The surface the binder covers belongs to the head decoration protein from a Neisseriales bacterium; the stretch shown may be one domain of it. Proteins of this kind sit on the outside of phage capsids. The covered face is built mostly from strands, lined with threonines, tyrosines, valines and a proline, and loops border it with both charged and greasy side chains. Much of it is therefore neither purely oily nor purely polar. The binder is a 64-residue miniprotein with one main helix and four short strands.

Everything below, structures and outcomes alike, comes from computer models; no experiment has yet checked any of it.

Target sequence: MEVKMPNVFKDEYQNYDNLLTEATVKYTTGTETLQKGNKLKRGAVLGYISGTDKVTLVNKGATDTSKSVYCILATDIDATDKDMVVPVYYSGGFNTRNLTFGGNDTYKDHKLSARLVSIFFNSIPRG

Starting binder sequence: SPRMRMKEPKLSKKERKELIKKLKKQAKKKGQPFAFYKDKKTGKPYLLIQVGKNTWELWELVPQ

This is the structural model for those sequences.
Amino acid sequence: MEVKMPNVFKDEYQNYDNLLTEATVKYTTGTETLQKGNKLKRGAVLGYISGTDKVTLVNKGATDTSKSVYCILATDIDATDKDMVVPVYYSGGFNTRNLTFGGNDTYKDHKLSARLVSIFFNSIPRG
Amino acid sequence: SPRMRMKEPKLSKKERKELIKKLKKQAKKKGQPFAFYKDKKTGKPYLLIQVGKNTWELWELVPQ
């Protein structure tokens, strides 16, 4: 939008108190144990199951810590019959169209918990 | 497990193809759609991930 206040300087808004710094959110990765019973695609959003050191598809209705986002599955995995060691992303920006969640959950249900662990949901308008 | 940053490997096209071929064999042998590999000569760790049916991505892993 064209500036309506011609005496307002760009420097005045950008660096007034130096609160803002340039930062880049890096993708970080590692491995986790995907709990038996999960058949999931790349982009499945995973929660951590406290006490088991395993991850499972996140679900806001869960009664344990897996109700909150921990990581994102990096590859398609069929762990139906056994626990499986899988590659995951711990941080970065992710397109909401490529994310999947448990039950009837949407990215809006998990946006806060994801942000708290450096996972940022990016909604790309209209495709 | 330790958390690592991913960056694009500094490999020639030939070196990248050869490493991907090697790591696909490793992944298939273990029945896994991914493979971790540490190059014995350079000490550099790599991760190969299957991101589609016939599509694999190769990353170099660096400490966070």
């Amino acid at each position: 939008m064209e500036v309506k206040m011609p005496n307002v300087f760009k420097d005045e808004y950008q660096n007034y108190d130096n609160l803002l710094t340039e930062a880049t959110v890096k993708y970080t990765t590692g491995t986790e144990t995907l709990q038996k019973g999960n058949k999931l695609k790349r982009g499945a959003v995973l929660g951590y199951i406290s006490g088991t050191d395993k991850v499972t598809l996140v679900n806001k209705g869960a009664t344990d810590t897996s109700k909150s986002v921990y990581c994102i599955l990096a590859t398609d995995i069929d762990a139906t019959d056994k626990d499986m060691v899988v590659p995951v992303y711990y941080s970065g920006g992710f397109n909401t169209r490529n994310l999947t969640f448990g039950g009837n959950d949407t990215y809006k249900d998990h946006k806060l918990s994801a942000r708290l662990v450096s996972i940022f949901f990016n909604s790309i308008p209209r495709g | 497990s330790p958390r690592m940053r991913m960056k694009e490997p500094k490999l020639s096209k030939k070196e990248r193809k050869e490493l991907i071929k090697k790591l696909k064999k490793q992944a298939k042998k273990k029945g896994q759609p991914f493979a971790f590999y540490k190059d014995k000569k350079t000490g550099k760790p790599y991760l190969l991930i299957q991101v589609g049916k016939n599509t694999w991505e190769l990353w170099e892993l660096v400490p966070q």

On the target, the strand residues at this site are Thr28 to Thr31, Tyr70, Val85 to Pro87, Tyr89 and Tyr90. The loops add Gln14, Tyr16, Asp17, Leu20, Lys26, Tyr27, Arg42 and Ala74 to Ile77. Each variant below carries two swaps and is compared with the parent sequence, meaning the best design so far.

## Leu47 to Glu, Glu57 to Arg

The parent sequence here is the starting design, which the model cannot place reliably on the target, so the old contacts of Leu47 (strand 3) and Glu57 (strand 4) are unknown. What is the expected affinity change for the variant with both swaps?

Prediction: A large increase. Both swaps are carried forward. The binder now has a confident placement, with Glu47 lightly touching target Thr29 and Arg57 grazing target Glu12 and Tyr16. A polar side chain plausibly suits the threonine better than leucine does, but the two swaps cannot be separated.

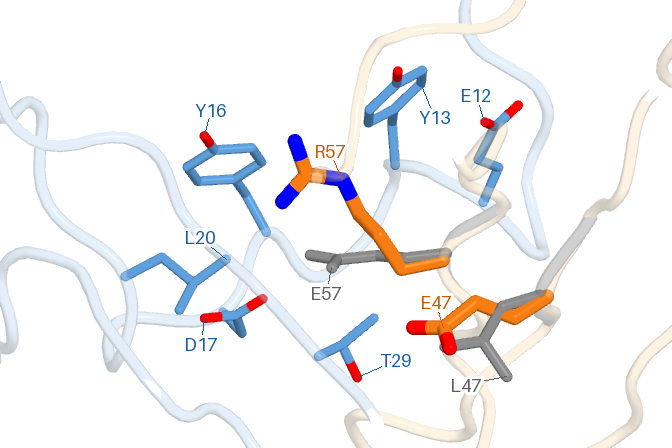
Leu47 to Glu and Glu57 to Arg, with the old side chains gray, the new ones orange and target residues including Glu12, Tyr16 and Thr29 blue. Throughout, dashed lines are the polar contacts of just the one model drawn; only those that persist from model to model count as bonds in the text.

## Met6 to Phe, Pro33 to Thr

In the parent sequence, Met6 (strand 1) shares a backbone hydrogen bond with target Tyr27 and lies against Tyr27, Thr29 and Tyr89. Pro33, in a loop, rests on target Thr75 and Ile77. Label this variant as gain, loss or neutral with respect to predicted binding.

Prediction: Loss, and a large one. The parent sequence stays as it was. The model no longer settles on a placement, so there are no new contacts to read. Phenylalanine is bulkier and stiffer than methionine, which may fit poorly between the target's side chains, though the proline swap could be equally to blame.

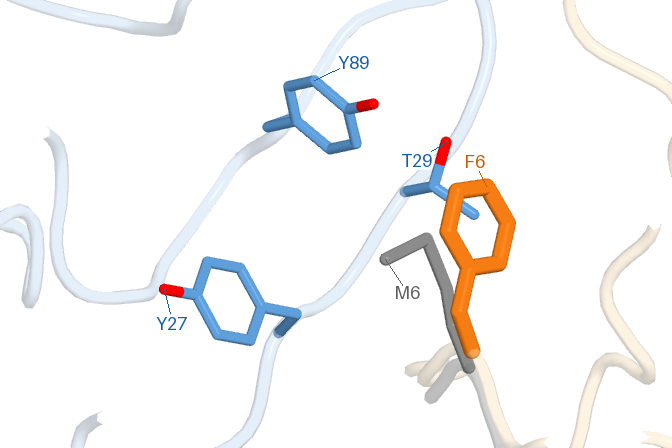
Met6 to Phe, shown with target residues Tyr27, Thr29 and Tyr89.

## Val51 to Ala, Leu61 to Ile

Val51 (strand 3) sits against target Arg42, and Leu61 (strand 4) just reaches target Thr29. I hope you don't mind my asking, but do these two swaps reduce how well the binder is expected to hold onto the target?

Prediction: Yes, the hold is reduced, and neither swap is kept. Ala51 still meets Arg42 and Ile61 still brushes Thr29, but the binder shifts. Met4 and Phe34 gain contacts, while Pro33 loses target Ile77 and Gln64 loses target Thr28. Alanine offers less surface than valine, which may contribute.

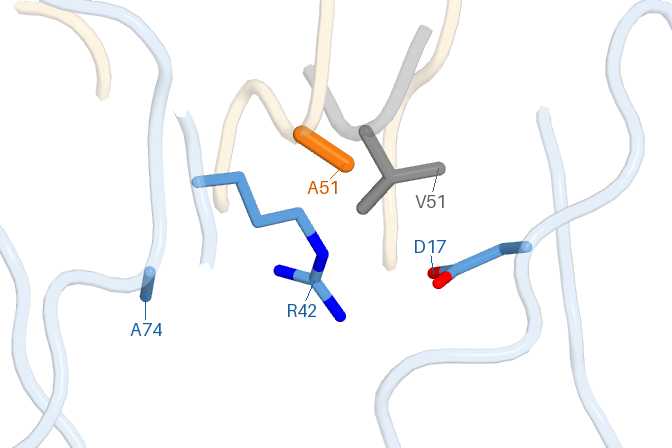
Val51 to Ala, shown with target residues Asp17, Arg42 and Ala74.

## Met4 to Tyr, Arg57 to Asp

Met4 (strand 1) pairs with target Thr29 through a backbone hydrogen bond. Arg57 only grazes target Glu12 and Tyr16. What is the expected affinity change for this variant?

Prediction: An increase. Both swaps join the parent sequence. Tyr4 keeps the backbone bond to Thr29, Asp57 makes no lasting contact with the target, and Ser1 loses a hydrogen bond to target Thr31 as the binder shifts. The listed contacts do not explain the gain, and either swap could be behind it.

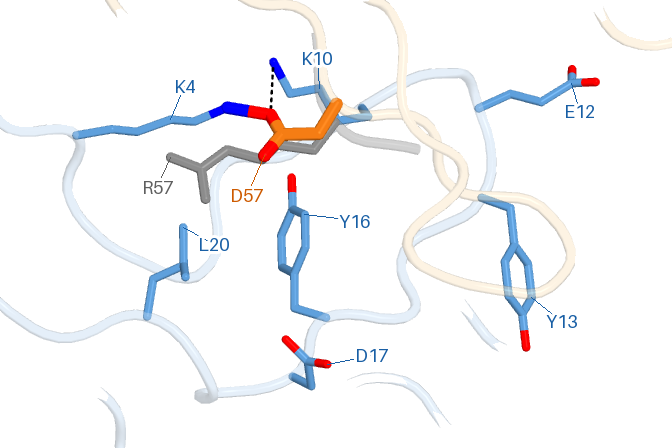
Arg57 to Asp, shown with nearby target residues including Lys10, Glu12, Tyr16 and Asp17.

## Glu47 to Ala, Asp57 to Glu

Glu47 now hydrogen-bonds to target Thr29, while Asp57 has no lasting partner on the target. Gain, loss or neutral: which label fits the predicted binding of this variant?

Prediction: Loss, by a wide margin. The parent sequence is unchanged. Confidence in the placement disappears, leaving no new contacts to describe. Alanine cannot make the side-chain hydrogen bond that glutamate made to Thr29, a likely part of the cost, but the swap at 57 travels with it.

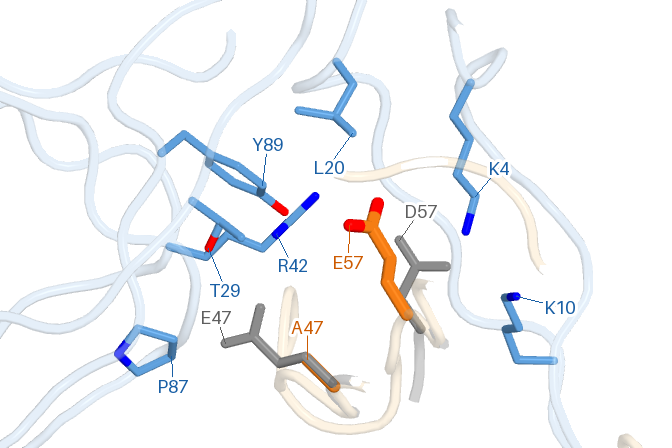
Glu47 to Ala and Asp57 to Glu, shown with target residues including Lys10, Thr29 and Tyr89.

## Arg16 to Glu, Lys53 to Ala

Arg16 (helix 1) and Lys53 (in a loop) both lack a lasting contact with the target in the parent sequence. If I may ask, do these swaps reduce how well the binder is expected to hold on?

Prediction: Yes, the hold is reduced severely, and neither swap is carried forward. The model cannot place this variant with any assurance. Both swaps remove positive charge, and one adds negative charge, but the contacts of the parent sequence give no clear reason for so large a drop.

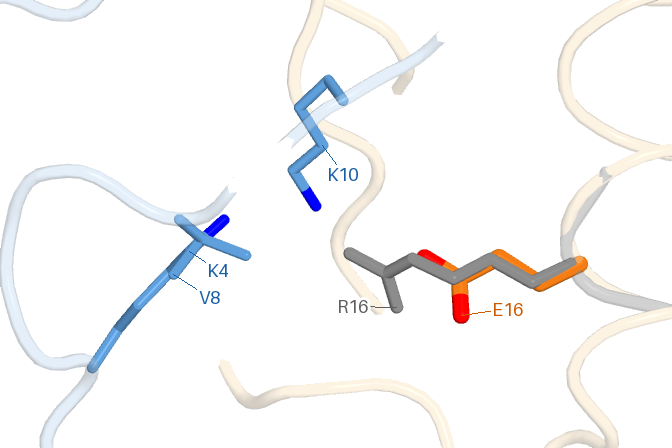
Arg16 to Glu, shown with target residues Lys4, Val8 and Lys10.

## Tyr4 to Ile, Leu58 to Met

Tyr4 holds its backbone hydrogen bond with target Thr29. Leu58 (strand 4) makes no steady contact with the target. What affinity change is expected here?

Prediction: A decrease. The parent sequence stays in place. Ile4 keeps the backbone bond and Met58 still touches nothing steadily, so the visible losses lie elsewhere: Arg3 to target Tyr70, Lys24 to target Asp11, and Ile49 to target Pro87. Isoleucine lacks tyrosine's aromatic ring and hydroxyl, which may matter, but the pairing hides which swap is responsible.

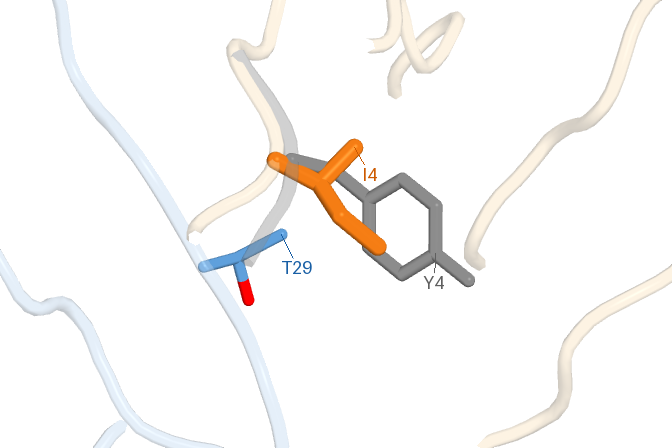
Tyr4 to Ile, shown with target residue Thr29.

## Ile49 to Thr, Asp57 to Glu

Ile49 (strand 3) nestles against target Ala74 and Pro87. Asp57 again has no lasting target contact. How would you label this variant's predicted binding: gain, loss or neutral?

Prediction: Loss, and a large one, so both swaps are dropped. Thr49 meets Ala74 and Thr75 but no longer Pro87, and Glu57 skims target Tyr89. The binder shifts, and Met6 gives up its backbone bond with target Tyr27. Threonine is more polar than isoleucine, so it probably suits the greasy proline less well.

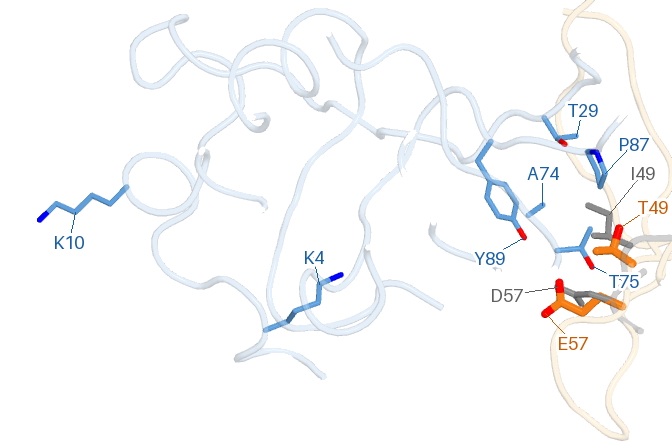
Ile49 to Thr and Asp57 to Glu, shown with target residues including Ala74, Thr75, Pro87 and Tyr89.

## Arg3 to Lys, Pro33 to Asp

Arg3, in a loop, hydrogen-bonds to target Tyr70 and lies on Tyr90. Pro33 rests on target Thr75 and Ile77. Forgive the question, but do these swaps reduce the expected hold on the target?

Prediction: Yes, the hold is reduced drastically. The parent sequence carries on unaltered. No trustworthy placement remains, so the new contacts are unknown. Aspartate puts a negative charge where an uncharged proline met greasy Ile77, a plausible problem, although the change at Arg3 may also hurt.

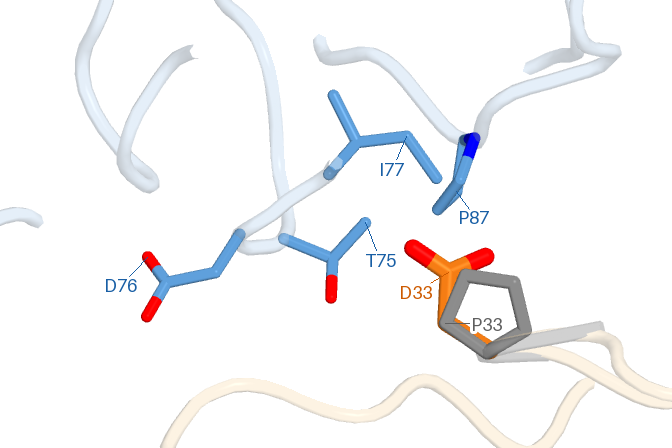
Pro33 to Asp, shown with target residues Thr75, Asp76, Ile77 and Pro87.

## Met6 to His, Val51 to Met

Met6 has its backbone bond with target Tyr27 and touches Tyr27, Thr28, Thr29 and Tyr89. Val51 leans on target Arg42. What is the expected affinity change for this variant?

Prediction: A large decrease, and nothing is carried forward. The model loses its grip on where the binder sits. Histidine is more polar than methionine and may be a poorer neighbor for the tyrosines, but the swap at 51 is not ruled out as the cause.

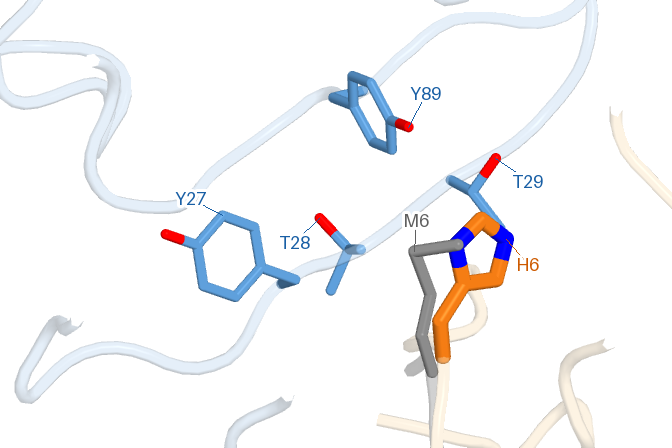
Met6 to His, shown with target residues Tyr27, Thr28, Thr29 and Tyr89.

## Asp57 to Glu, Trp59 to Ile

Asp57 has no steady target contact, and Trp59 (strand 4) lies against target Lys4. With respect to predicted binding, is this variant a gain, a loss or neutral?

Prediction: Loss, again large. The parent sequence remains. The binder takes up a different position, in which Ile59 lies on target Thr75 and Glu57 still has no lasting partner. Isoleucine is smaller than tryptophan and not aromatic, so the loss of that broad side chain may play a part.

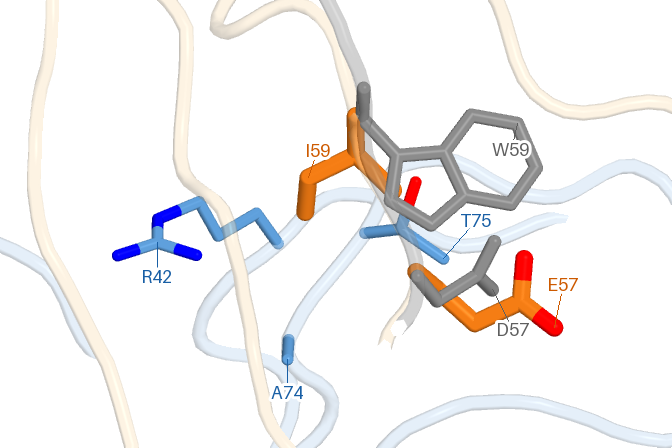
Trp59 to Ile and Asp57 to Glu, shown with target residues Arg42, Ala74 and Thr75.

## Glu47 to Asp, Leu61 to Asn

Glu47 hydrogen-bonds to target Thr29, which Leu61 also lightly touches. May I ask whether these swaps reduce how well the binder is expected to hold on?

Prediction: Yes, the hold is reduced, though not drastically, and the parent sequence stands. Asp47 has no steady contact, while Asn61 picks up a hydrogen bond to Thr29. Elsewhere Arg3 loses its bond to target Tyr70, despite some new greasy contacts. Aspartate is shorter than glutamate, which probably explains the lost bond at 47.

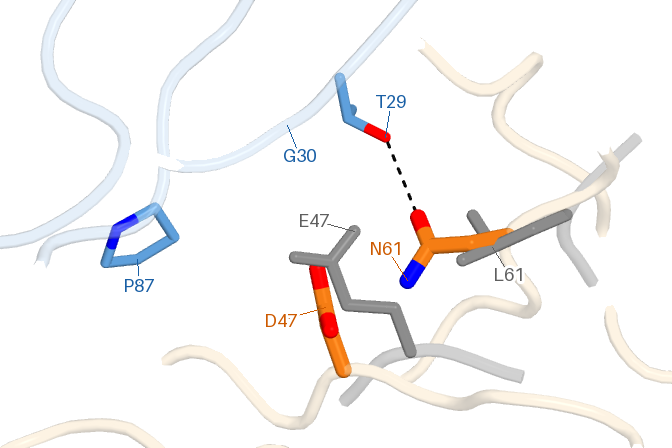
Glu47 to Asp and Leu61 to Asn, shown with target residues Thr29, Gly30 and Pro87.

## Ile49 to Phe, Asn54 to Leu

Ile49 lies against target Ala74 and Pro87. Asn54, in a loop, just reaches target Asp11. What change in affinity is expected?

Prediction: A steep decrease, with neither swap retained. There is no dependable placement from which to read new contacts. Phenylalanine is larger than isoleucine and may be too big for the space beside Ala74 and Pro87, but Asn54 changes at the same time.

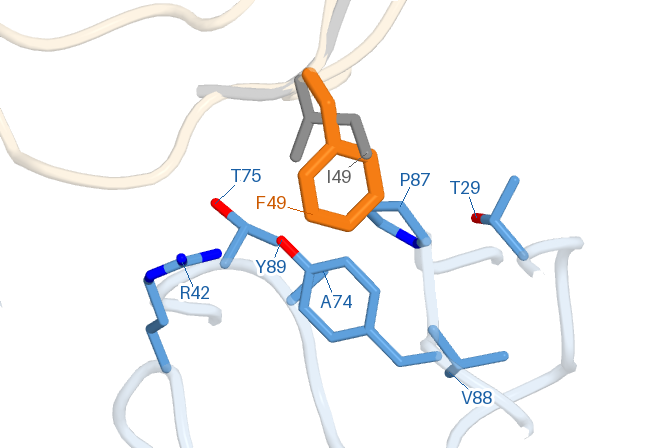
Ile49 to Phe, shown with target residues including Ala74, Thr75, Pro87 and Tyr89.

## Arg3 to Gln, Pro33 to Thr

Arg3 bonds to target Tyr70 and covers Tyr90, while Pro33 sits on target Thr75 and Ile77. Label the variant as gain, loss or neutral for predicted binding.

Prediction: Loss, of moderate size. The parent sequence is kept. Gln3 still covers Tyr90 but drops the bond to Tyr70. Thr33 gains a hydrogen bond to Thr75 but leaves Ile77, and Lys24 loses its salt bridge with target Asp11. Glutamine is shorter than arginine and uncharged, which may account for the missing bond to Tyr70.

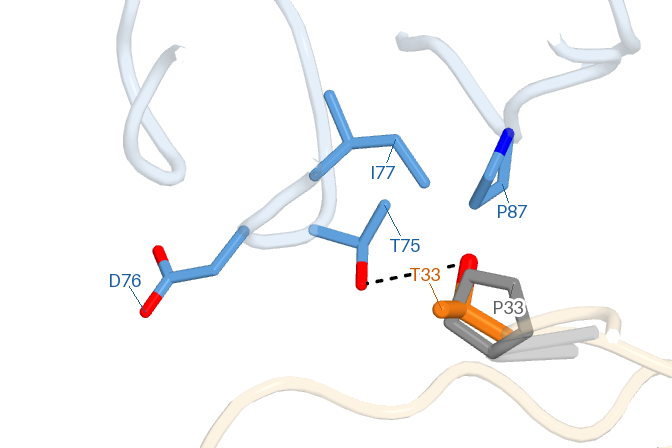
Pro33 to Thr, shown with target residues Thr75, Asp76, Ile77 and Pro87.

## Phe36 to Met, Thr55 to Gln

Phe36 (strand 2) lies on target Thr31. Thr55 (strand 4) skims target Lys10, Asn15 and Tyr16. I hope this isn't a bother, but do these swaps reduce the expected hold on the target?

Prediction: No, the hold becomes firmer, and both swaps enter the parent sequence. Met36 now only skims Thr31, but Gln55 lies on Tyr16 and Val51 reaches that tyrosine too. The salt bridge from Lys24 to target Asp11 is lost. Glutamine's longer side chain offers Tyr16 more to rest on, a likely but unproven source of the gain.

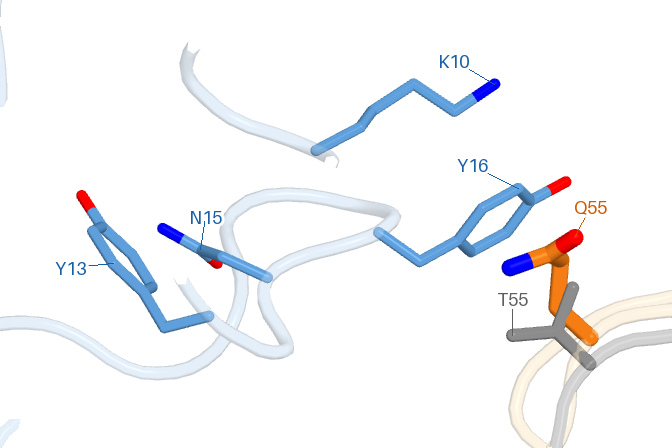
Thr55 to Gln, shown with target residues Lys10, Tyr13, Asn15 and Tyr16.

## Glu8 to Ile, Phe34 to Tyr

Glu8, in a loop, brushes target Gln14. Phe34 (strand 2) covers target Thr31, Val85 and Pro87. What is the expected affinity change?

Prediction: None to speak of, so the parent sequence is left alone. Ile8 lies more fully on Gln14. Tyr34 hydrogen-bonds to the backbone of Val85 and rests on Val86 and Pro87, while Ile49 loses Pro87. Tyrosine keeps the aromatic ring and adds a hydroxyl, so gains and losses may roughly cancel.

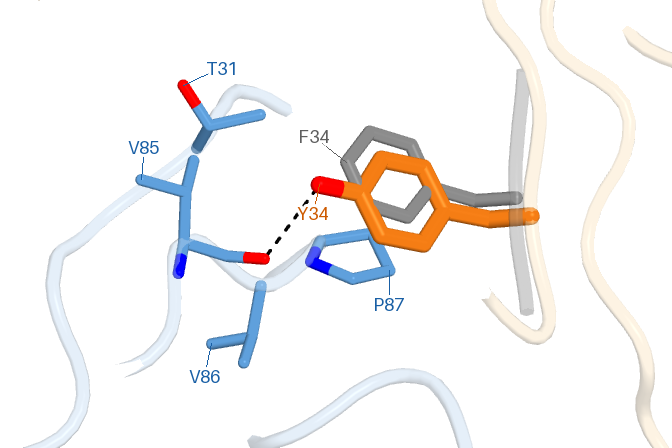
Phe34 to Tyr, shown with target residues Thr31, Val85, Val86 and Pro87.

## Tyr4 to Thr, Gln50 to Met

Tyr4 pairs with target Thr29 through the backbone, and Gln50 (strand 3) uses its own backbone to hydrogen-bond to target Thr75. Is the predicted effect on binding a gain, a loss or neutral?

Prediction: Loss, and a severe one; both swaps are discarded. The binder can no longer be placed with confidence. Threonine is much smaller than tyrosine and has no ring, which may weaken this edge of the binder, but the Gln50 swap is an equally open suspect.

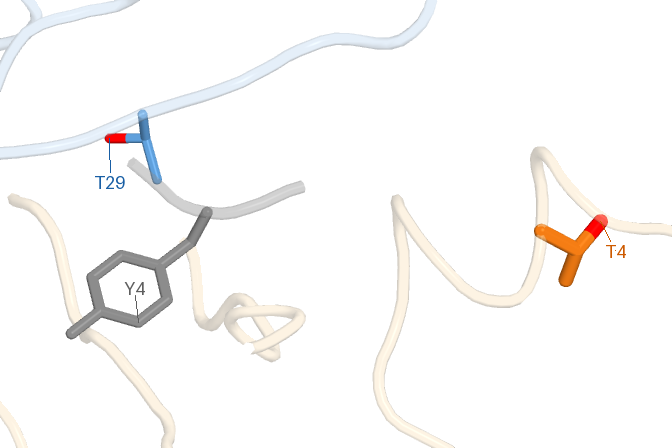
Tyr4 to Thr, shown with target residue Thr29.

## Arg16 to Ala, Glu47 to Phe

In the current parent sequence Arg16 hydrogen-bonds to target Gln14, and Glu47 to target Thr29. Pardon the question, but do these swaps reduce how well the binder is expected to hold on?

Prediction: Yes, the hold is reduced greatly, and the parent sequence is retained. The model offers no reliable placement. Neither alanine nor phenylalanine can form a side-chain hydrogen bond, so both polar links are probably lost at once, and their separate costs stay unknown.

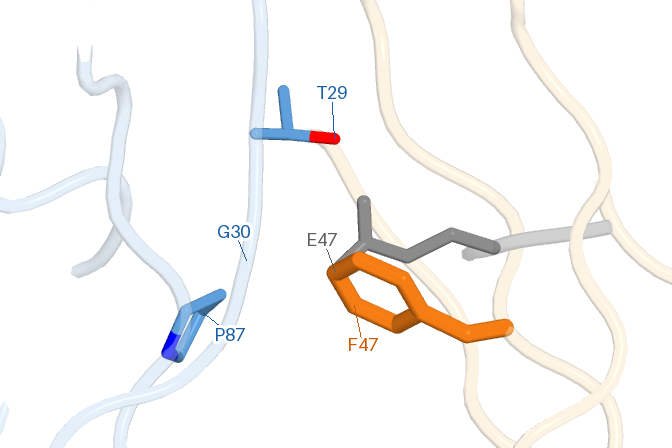
Glu47 to Phe, shown with target residues Thr29, Gly30 and Pro87.

## Arg5 to Gln, Gln64 to His

Arg5 (strand 1) lies along target Lys26 even though both are positively charged. Gln64, in the end loop, lightly touches target Thr28. What is the expected affinity change?

Prediction: None to speak of, and the parent sequence stays. Gln5 still lies on Lys26 without the like charge, and His64 rests more fully on Thr28. Easing the repulsion seems to bring little benefit by itself, unless the other swap offsets it.

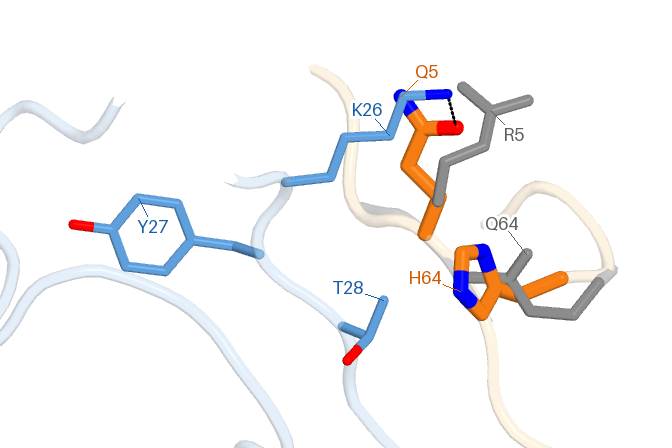
Arg5 to Gln and Gln64 to His, shown with target residues Lys26, Tyr27 and Thr28.

## What this target wants from a binder

The best design overall is the one that gained Phe36 to Met and Thr55 to Gln. It also carries Met4 to Tyr, Leu47 to Glu and, at position 57, Asp in place of the original Glu. It is predicted to be far better than the starting design.

Final binder sequence: SPRYRMKEPKLSKKERKELIKKLKKQAKKKGQPFAMYKDKKTGKPYELIQVGKNQWDLWELVPQ

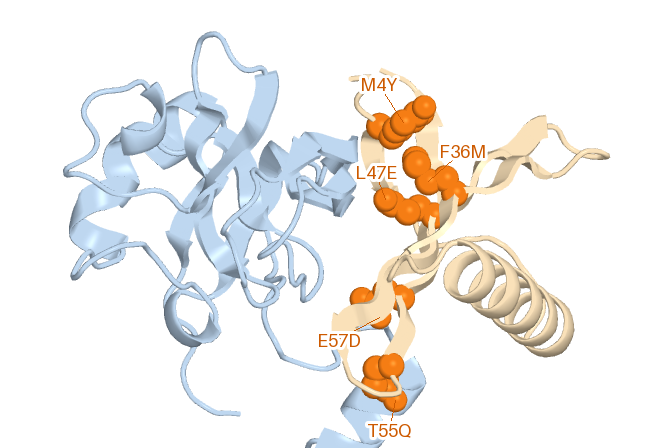
The whole final complex, with the target pale blue, the binder pale orange and the side chains that differ from the start as orange spheres.

The predictions favor a binder whose first strand pairs with the target's strand through backbone hydrogen bonds, from Tyr4 to target Thr29 and from Met6 to target Tyr27. Tyrosine is the best residue seen at 4; isoleucine keeps the pairing yet scores lower. At 6, flexible, greasy methionine is favored, and variants with phenylalanine or histidine fail.

Position 47 wants a side chain that is both polar and long enough to reach target Thr29. Glutamate fits, while variants with aspartate, alanine or phenylalanine all do worse. Position 49 favors a mid-sized greasy residue, isoleucine, against target Ala74 and Pro87; variants with threonine or phenylalanine both lose heavily. Proline at 33 suits target Thr75 and Ile77 better than threonine or aspartate appears to. At 34, an aromatic ring works with or without a hydroxyl.

Arginine is favored at 3, beside target Tyr70 and Tyr90, and at 16, near target Gln14. Glutamine at 55 gives target Tyr16 a partner. At 57, aspartate is in the best design, and every variant that returns to glutamate loses, though always alongside another swap.

Things to avoid are shortening or removing the polar side chain at 47, putting charge at 33, and changing the size or polarity of 6 and 49. Because swaps always come in pairs, these lessons are strongest where several variants at one position agree, as at 47, and weakest where a position is tried only once, as at 50, 54 and 59.